The target is an aspartate/glutamate racemase family protein from Maribacter.

Target sequence: MTRVGVLGTTGTILAKVYPEVLSKYGIEVIQPSEDIQDLFVHPSIYDTRYGIKAFSNPVHQKAKENLSMAATYLSRKGAQAVILGCTEIPLAIQYEKIENSLIIDATTVLASALIRESKKMEQLV

Starting nanobody, numbered sequentially along the chain: QVQLQESGGGLVQAGGSLRLSCAASGRTFDIDVMGWFRQAPGKEREFVATIILSTGRAYYTDSVKGRFTISRDNAKNTVYLQMNSLKPDDTAVYYCAAGRARYFDKKDQNNVDYWGQGTQVTVSS

In silico complex, binder last:
């Protein structure tokens, strides 16, 4: 896997958090264009009418549709996986694939890794 | 089912200023972008400025950059066009425009879902 997309907050995207870390491992990161971020990703988190921070149980259909459109954009740009890089977006994207790309929830991956390390520590004792 | 009401047009001397307002009413949930187009006598309607309501990012046609500022007040569902250093070439009917989020060129009038009635701006030399 050499190409991944990232969906995240505008602050995370502008700071290039994922490109700077993942480039050390030979992984190209595809981020949303400015227009995709401004029109589809940012408001799905922050818009007071439908964003996940305002409405999360359930998540508004407009937020779900807009975030899926952004994930599709990244998949069509050649991402083999799309990373959900904030805690809000997994509430709207709960499927495991979009087109030919895997969906990876960074929070779930961290939780699984901690469980594996806990089990290794039990075996050493 | 969205109505747009412009105000603030009028007659002004070259070098003067005007502030246009556009208030949106009705089903404003569906509006993500608002802006202004203008049409001078005998010319086609042309893009002036647009603003993304969620982020406040603004775009301008080249001839108005540095002179015009678009802004928003989301609590009032209103956008403003502050027009400074007005020139006779700015004389036109100014139309408020609004629409849903689109991936395509926000400057294209074919992406506009709702139009106002227009307000006349006349700049005398």
């Amino acid at each position: 896997m050499t190409r991944v997309g990232v969906l995240g907050t505008t602050g995370t995207i502008l700071a290039k958090v994922y490109p700077e870390v993942l480039s050390k491992y030979g992984i190209e990161v595809i981020q949303p264009s400015e227009d995709i971020q401004d029109l589809f990703v940012h408001p799905s988190i922050y818009d007071t009418r439908y964003g996940i921070k305002a409405f999360s149980n359930p998540v508004h259909q407009k937020a779900k549709e807009n975030l899926s459109m952004a994930a599709t954009y990244l998949s069509r740009k050649g991402a083999q996986a799309v990373i959900l890089g904030c805690t809000e977006i997994p509430l709207a994207i709960q499927y495991e694939k979009i087109e030919n790309s895997l969906i990876i929830d960074a929070t779930t991956v961290l939780a699984s890794a901690l469980i594996r390390e806990s089990k290794k520590m039990e075996q050493l004792v | 089912q969205v109505q747009l009401q412009e105000s603030g047009g009028g007659l002004v001397q070259a070098g003067g200023s005007l502030r246009l307002s556009c208030a949106a009413s009705g089903r404003t949930f569906d509006i993500d972008v608002m802006g202004w187009f203008r049409q001078a006598p005998g010319k086609e309607r042309e893009f002036v400025a647009t603003i993304i309501l969620s982020t406040g990012r603004a775009y301008y046609t080249d001839s108005v950059k540095g002179r015009f500022t678009i802004s928003r007040d989301n609590a009032k569902n209103t956008v403003y066009l502050q027009m400074n250093s007005l020139k006779p070439d700015d004389t036109a009917v100014y139309y408020c425009a609004a629409g849903r989020a689109r991936y395509f060129d926000k400057k294209d009038q074919n992406n506009v879902d709702y139009w106002g009635q227009g307000t006349q701006v006349t700049v005398s030399s």

Every structure and effect on binding here comes from a computer model's prediction, and none is measured.

## Candidate 1

Q: Do Phe29Val and Phe104Glu together give this binder better predicted affinity than the starting design has?

A: Yes, far better predicted affinity, and this candidate becomes the incumbent. In CDR1, Phe29 rests against target Arg49, Tyr50, His60 and Lys62, whereas the smaller valine keeps only a backbone hydrogen bond to Lys62. Position 104, in CDR3, has no steady contact before or after. Elsewhere, binder Ile31 loses its backbone bond to target Arg49, while binder Tyr103 gains packing against target Met69 and a hydrogen bond to its backbone. Better seating of CDR3 may outweigh the losses, but neither replacement can be credited alone.

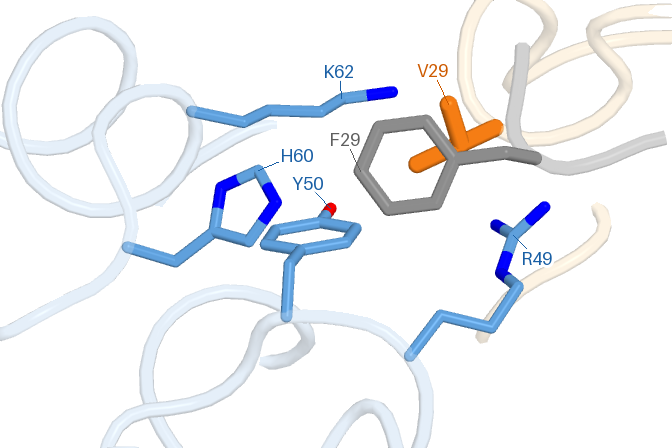
Phe29Val, with the old side chain gray, the new one orange, and target Arg49, Tyr50, His60 and Lys62 blue. Only one of the repeated predictions is pictured each time, with dashes for its possible hydrogen bonds; the discussion ignores those that don't recur across predictions.

## Candidate 2

Q: What happens to predicted binding if we go with Arg102Lys?

A: Predicted binding gets much weaker, so the incumbent stays. This CDR3 arginine only grazes target Leu39 and Phe40, and lysine grazes just Phe40. However, binder Tyr103 comes off target Phe40, and binder Arg100 gains a salt bridge to target Glu65 while pressing against the like-charged target Lys62. Arg102 may help shape the loop in a way that charge alone cannot.

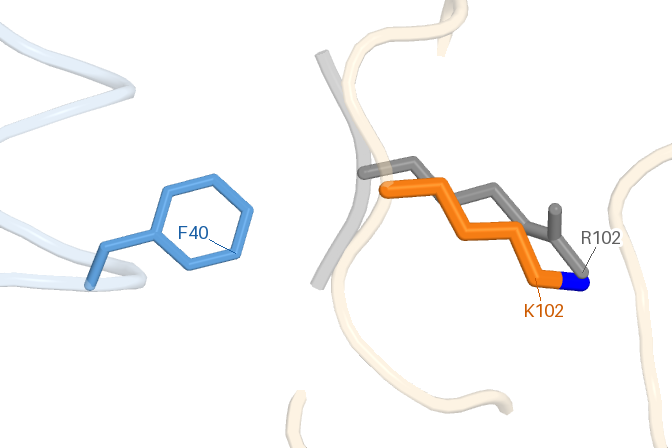
Arg102Lys beside target Phe40.

## Candidate 3

Q: Good or bad for modelled binding: Val29Phe with Thr55Gly?

A: Bad, the model predicts, and neither is kept. Phe29 recovers its original contacts. In CDR2, glycine gives up the threonine's hydrogen bond to target Asp38 and its packing against target Asp38 and His42. Binder Ser54 also loses its bond to the Asp38 backbone, and binder Tyr103 leaves target Tyr73. Either replacement could be responsible.

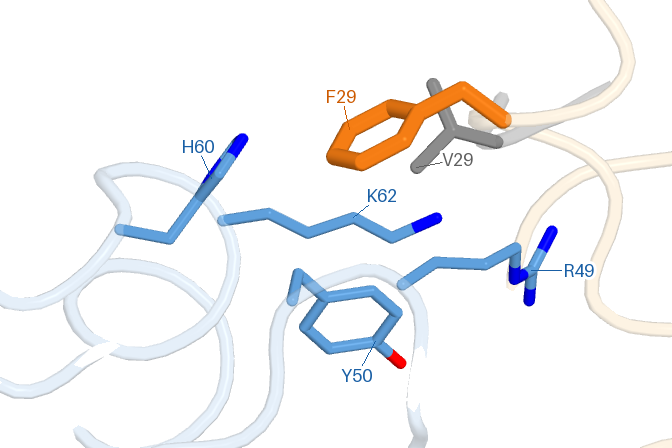
Val29Phe with target Arg49, Tyr50, His60 and Lys62.

## Candidate 4

Q: Quickly now: are Ile52Val and Arg102Thr predicted to make the nanobody bind better?

A: No, it is predicted to bind far worse, and the incumbent holds. In CDR2, valine still lies against target Asp38 and Leu39, and the CDR3 threonine brushes target Leu39 and Phe40 as arginine does. Binder Thr55 loses its hydrogen bond to target Asp38, while binder Ile31 regains its bond to target Arg49. These modest shifts hardly explain so large a drop.

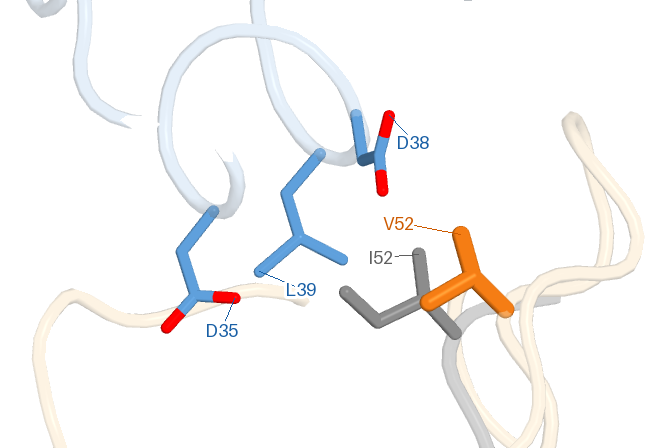
Ile52Val with target Asp35, Asp38 and Leu39.

## Candidate 5

Q: Is the interaction likely to be reinforced by Tyr59Arg with Arg102Ile?

A: No, it is predicted to be badly undermined, and both are dropped. In the incumbent, Tyr59 of CDR2 hydrogen bonds to target Asp35. The model cannot place this candidate reliably, so its new contacts are unknown. Losing that bond may matter, but so may replacing binder Arg102, where even lysine fares poorly.

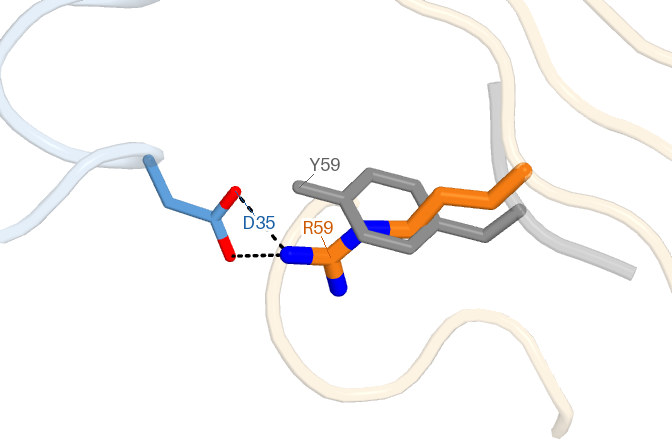
Tyr59Arg beside target Asp35.

## Candidate 6

Q: Would the Ile52Leu variant be expected to bind less well than the incumbent?

A: Yes, much weaker binding is predicted, so isoleucine stays. Leucine also contacts target Asp38 and Leu39, but binder Ser54 and Thr55 both lose their hydrogen bonds to Asp38, with Ser54 turning to target Asp47. Since the valine candidate also loses the Thr55 bond, isoleucine's particular length and branching may hold CDR2 in register with this target helix.

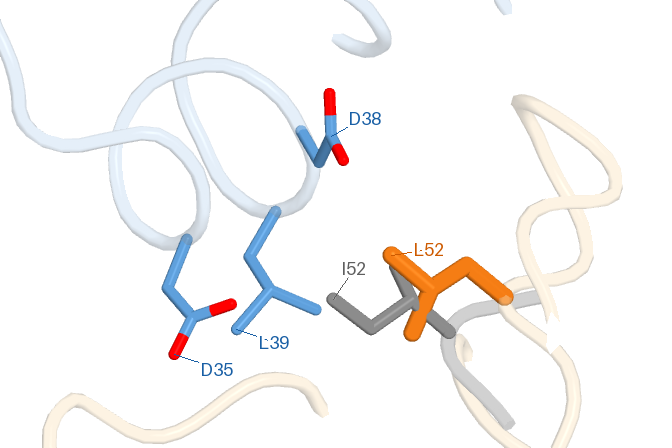
Ile52Leu with target Asp35, Asp38 and Leu39.

## Candidate 7

Q: Does Ile31Leu give this binder better computed affinity than the incumbent has?

A: No, poorer computed affinity, and it is set aside. In CDR1, isoleucine only skims target Arg49 and Lys62, while leucine makes a backbone hydrogen bond to Arg49. The contacts do not explain the decline, but an added hydrogen bond evidently does not guarantee a better design.

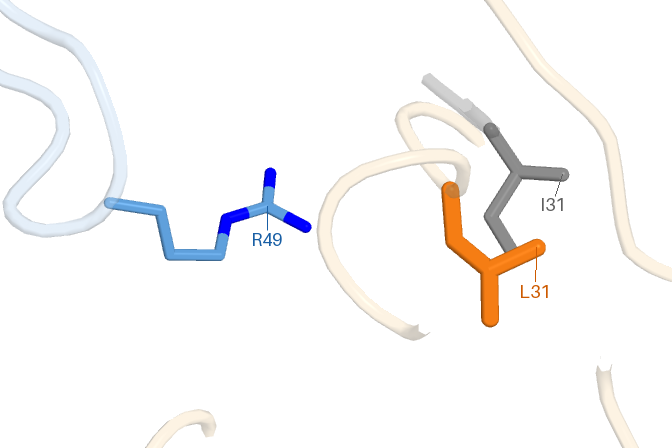
Ile31Leu beside target Arg49.

## Candidate 8

Q: What happens to predicted binding if we go with Ser54Arg and Tyr103Asp?

A: Predicted binding gets far weaker, and the incumbent remains. Binder Ser54 bonds to the backbone of target Asp38 and sits against target Pro43. Binder Tyr103 covers target Ile36, Phe40, Met69 and Tyr73. No dependable arrangement emerges for the variant. Arginine may crowd the serine's site, and aspartate would bring a charge to a greasy patch, but we cannot separate their effects.

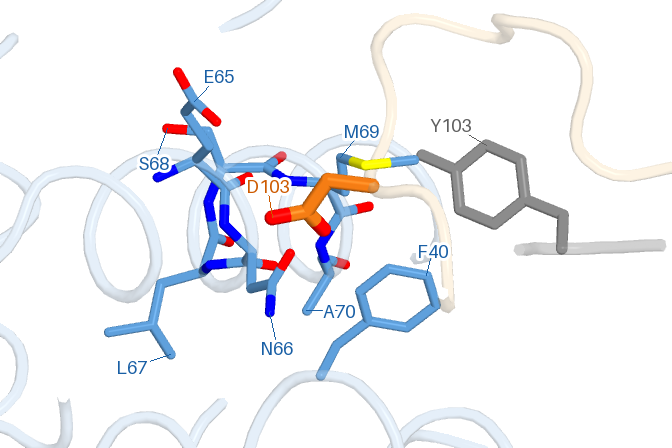
Tyr103Asp laid onto the incumbent's pose, with target residues including Phe40, Glu65 and Met69.

## Candidate 9

Q: Good or bad for modelled binding: Lys106His?

A: Good, by the prediction, and this becomes the incumbent. The CDR3 lysine forms a salt bridge with target Asp35, whereas histidine makes only light contact with target Asp35 and Leu39. The contacts leave the gain unexplained, although exposed salt bridges often contribute little because water competes for both charges.

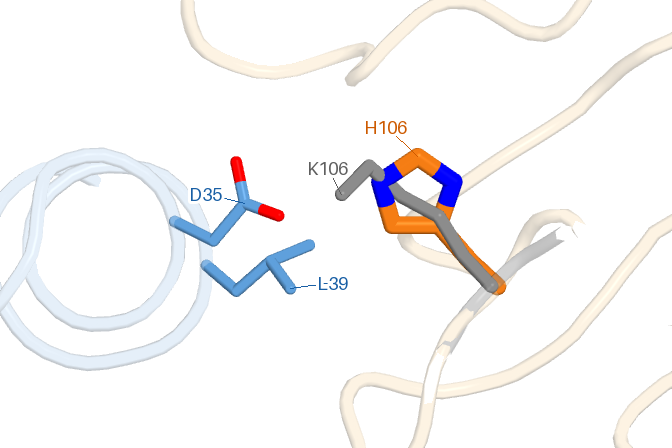
Lys106His with target Asp35 and Leu39.

## Candidate 10

Q: A quick one: is Gly99Ala expected to make the nanobody bind better?

A: No, it is expected to bind far worse, so glycine stays. Neither residue has steady contact with the target, yet binder Tyr103 loses its packing against target Tyr73. Glycine fits tight spaces and allows unusual backbone angles, so the extra methyl group may distort CDR3.

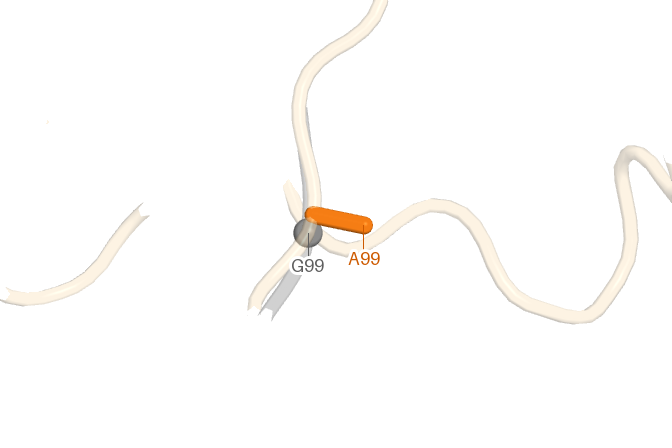
Gly99Ala, with no target residue near enough to draw.

## Candidate 11

Q: Is the interaction likely to be reinforced by His106Ile?

A: No, the prediction has it greatly undermined, and histidine is retained. Isoleucine loses even the light contact with target Asp35 and Leu39, and binder Tyr103 again parts from target Tyr73. Both lysine and histidine fare better here, suggesting that a hydrogen bond donor suits this spot beside an aspartate.

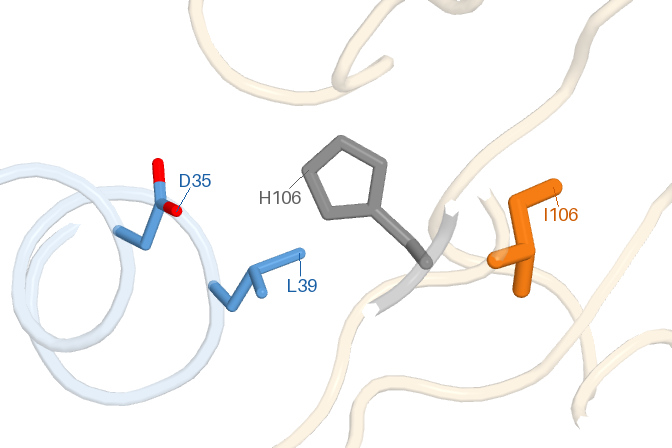
His106Ile with target Asp35 and Leu39.

## Candidate 12

Q: Would the variant with Asp32Leu and Thr55Ala be predicted to bind less well than the incumbent?

A: Yes, far weaker binding is expected, and neither goes forward. The model finds no convincing placement for it. Leucine cannot reproduce the salt bridge from Asp32, in CDR1, to target Lys62, and alanine lacks the hydroxyl with which binder Thr55 can bond to target Asp38. Either loss, or both, could account for the result.

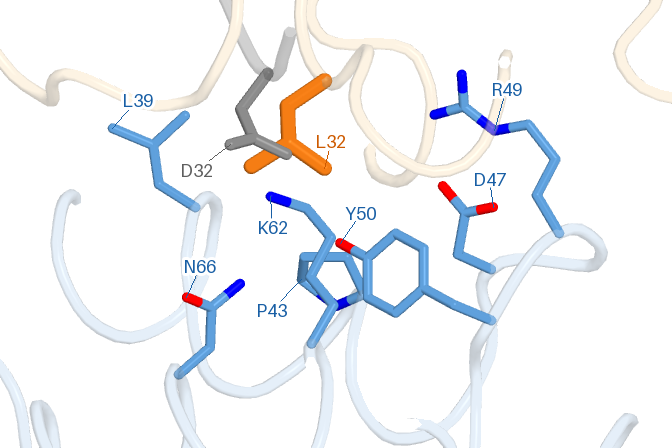
Asp32Leu with target residues including Arg49, Tyr50 and Lys62.

## Candidate 13

Q: Does Tyr103Ser give this binder better predicted affinity than the incumbent has?

A: No, poorer predicted affinity, so tyrosine stays. Its ring lies against target Ile36, Phe40, Met69 and Tyr73, and it bonds to the Met69 backbone. Serine merely brushes target Leu39, Phe40 and Met69, and seems too small to cover this hydrophobic patch. New contacts from binder Arg100 to target Glu65 and from binder Glu104 to target Ile36 do not compensate.

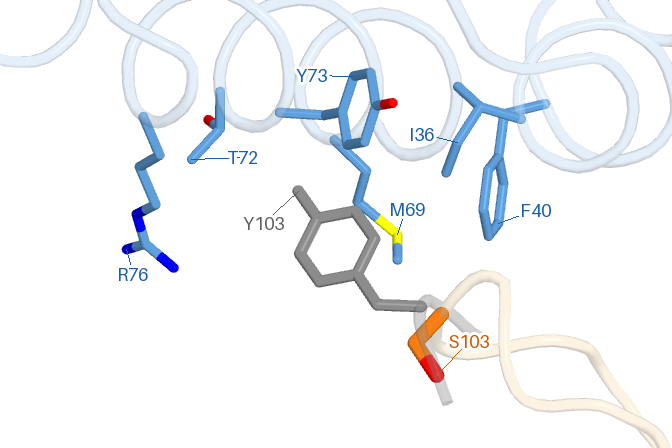
Tyr103Ser with target residues including Ile36, Phe40, Met69 and Tyr73.

## Candidate 14

Q: What happens to modelled binding if we go with Tyr103Leu?

A: Modelled binding gets weaker, and the incumbent stands. Leucine keeps the packing against target Phe40, Met69 and Tyr73, but misses target Ile36 and the hydrogen bond to the Met69 backbone. Hydrophobicity alone appears insufficient, since tyrosine also offers a broad ring and a polar tip.

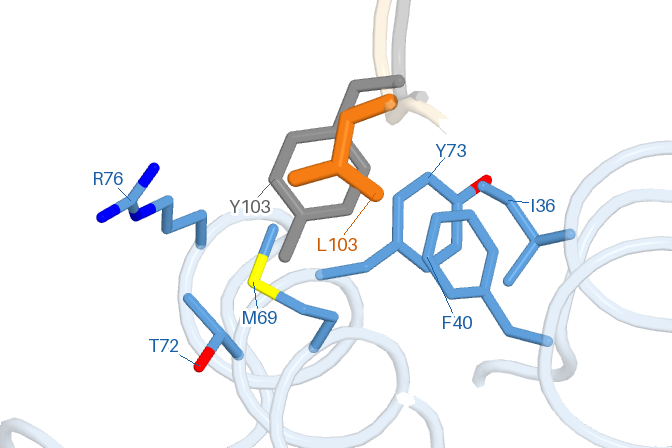
Tyr103Leu with target residues including Ile36, Phe40, Met69 and Tyr73.

## Candidate 15

Q: Good or bad for computed binding: Thr55Arg?

A: Good, as computed, and the replacement is kept. Arginine preserves the threonine's packing against target Asp38 and His42, exchanges the hydrogen bond to Asp38 for a salt bridge, and reaches target Thr10. Binder Ile52 and Tyr59 also settle against target Asp35. A long, positive side chain plausibly complements this acidic helix.

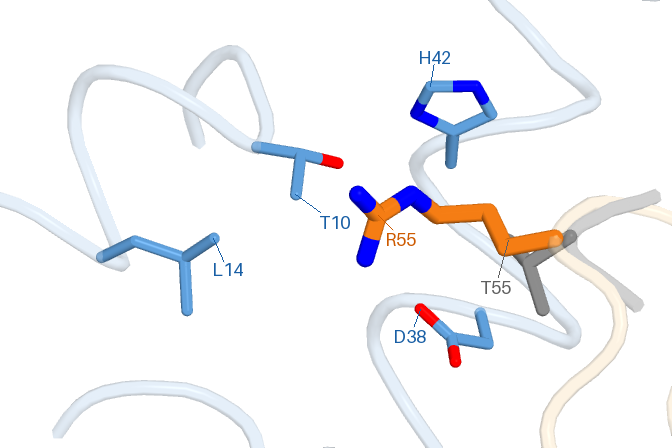
Thr55Arg with target Thr10, Leu14, Asp38 and His42.

## What this target wants

The best design is Candidate 15, which carries Phe29Val, Thr55Arg, Phe104Glu and Lys106His. Its interface is modelled with confidence, and its predicted binding is far better than the starting design's.

Final sequence: QVQLQESGGGLVQAGGSLRLSCAASGRTVDIDVMGWFRQAPGKEREFVATIILSRGRAYYTDSVKGRFTISRDNAKNTVYLQMNSLKPDDTAVYYCAAGRARYEDHKDQNNVDYWGQGTQVTVSS

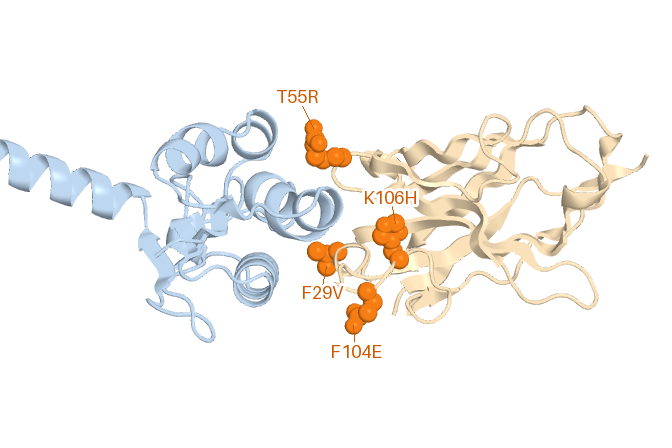
The final complex, with the target pale blue, the binder pale orange, and side chains that differ from the start as orange spheres.

Along the target's acidic helix, the predictions favor positive charges and hydrogen bond donors. Binder Arg55 and Arg57 pair with target Asp38, and Arg57 also with target Glu34. Binder Tyr59 and, in this final model, His106 bond to target Asp35, while binder Ser54 bonds to the backbone of target Asp38.

For packing, they favor binder Ile52 and Ala101 against target Leu39, and the aromatic binder Tyr103 across target Phe40, Met69 and Tyr73. In CDR1, the favored design keeps the negative Asp32 opposite target Lys62 and has the compact Val29 against target Tyr50, though neither position is tested alone.

The predictions argue against shrinking binder Tyr103, putting isoleucine at binder position 106, or swapping binder Ile31 or Ile52 for leucine. They also favor leaving binder Gly99 and Arg102 alone, as both scarcely meet the target yet may hold CDR3 in shape.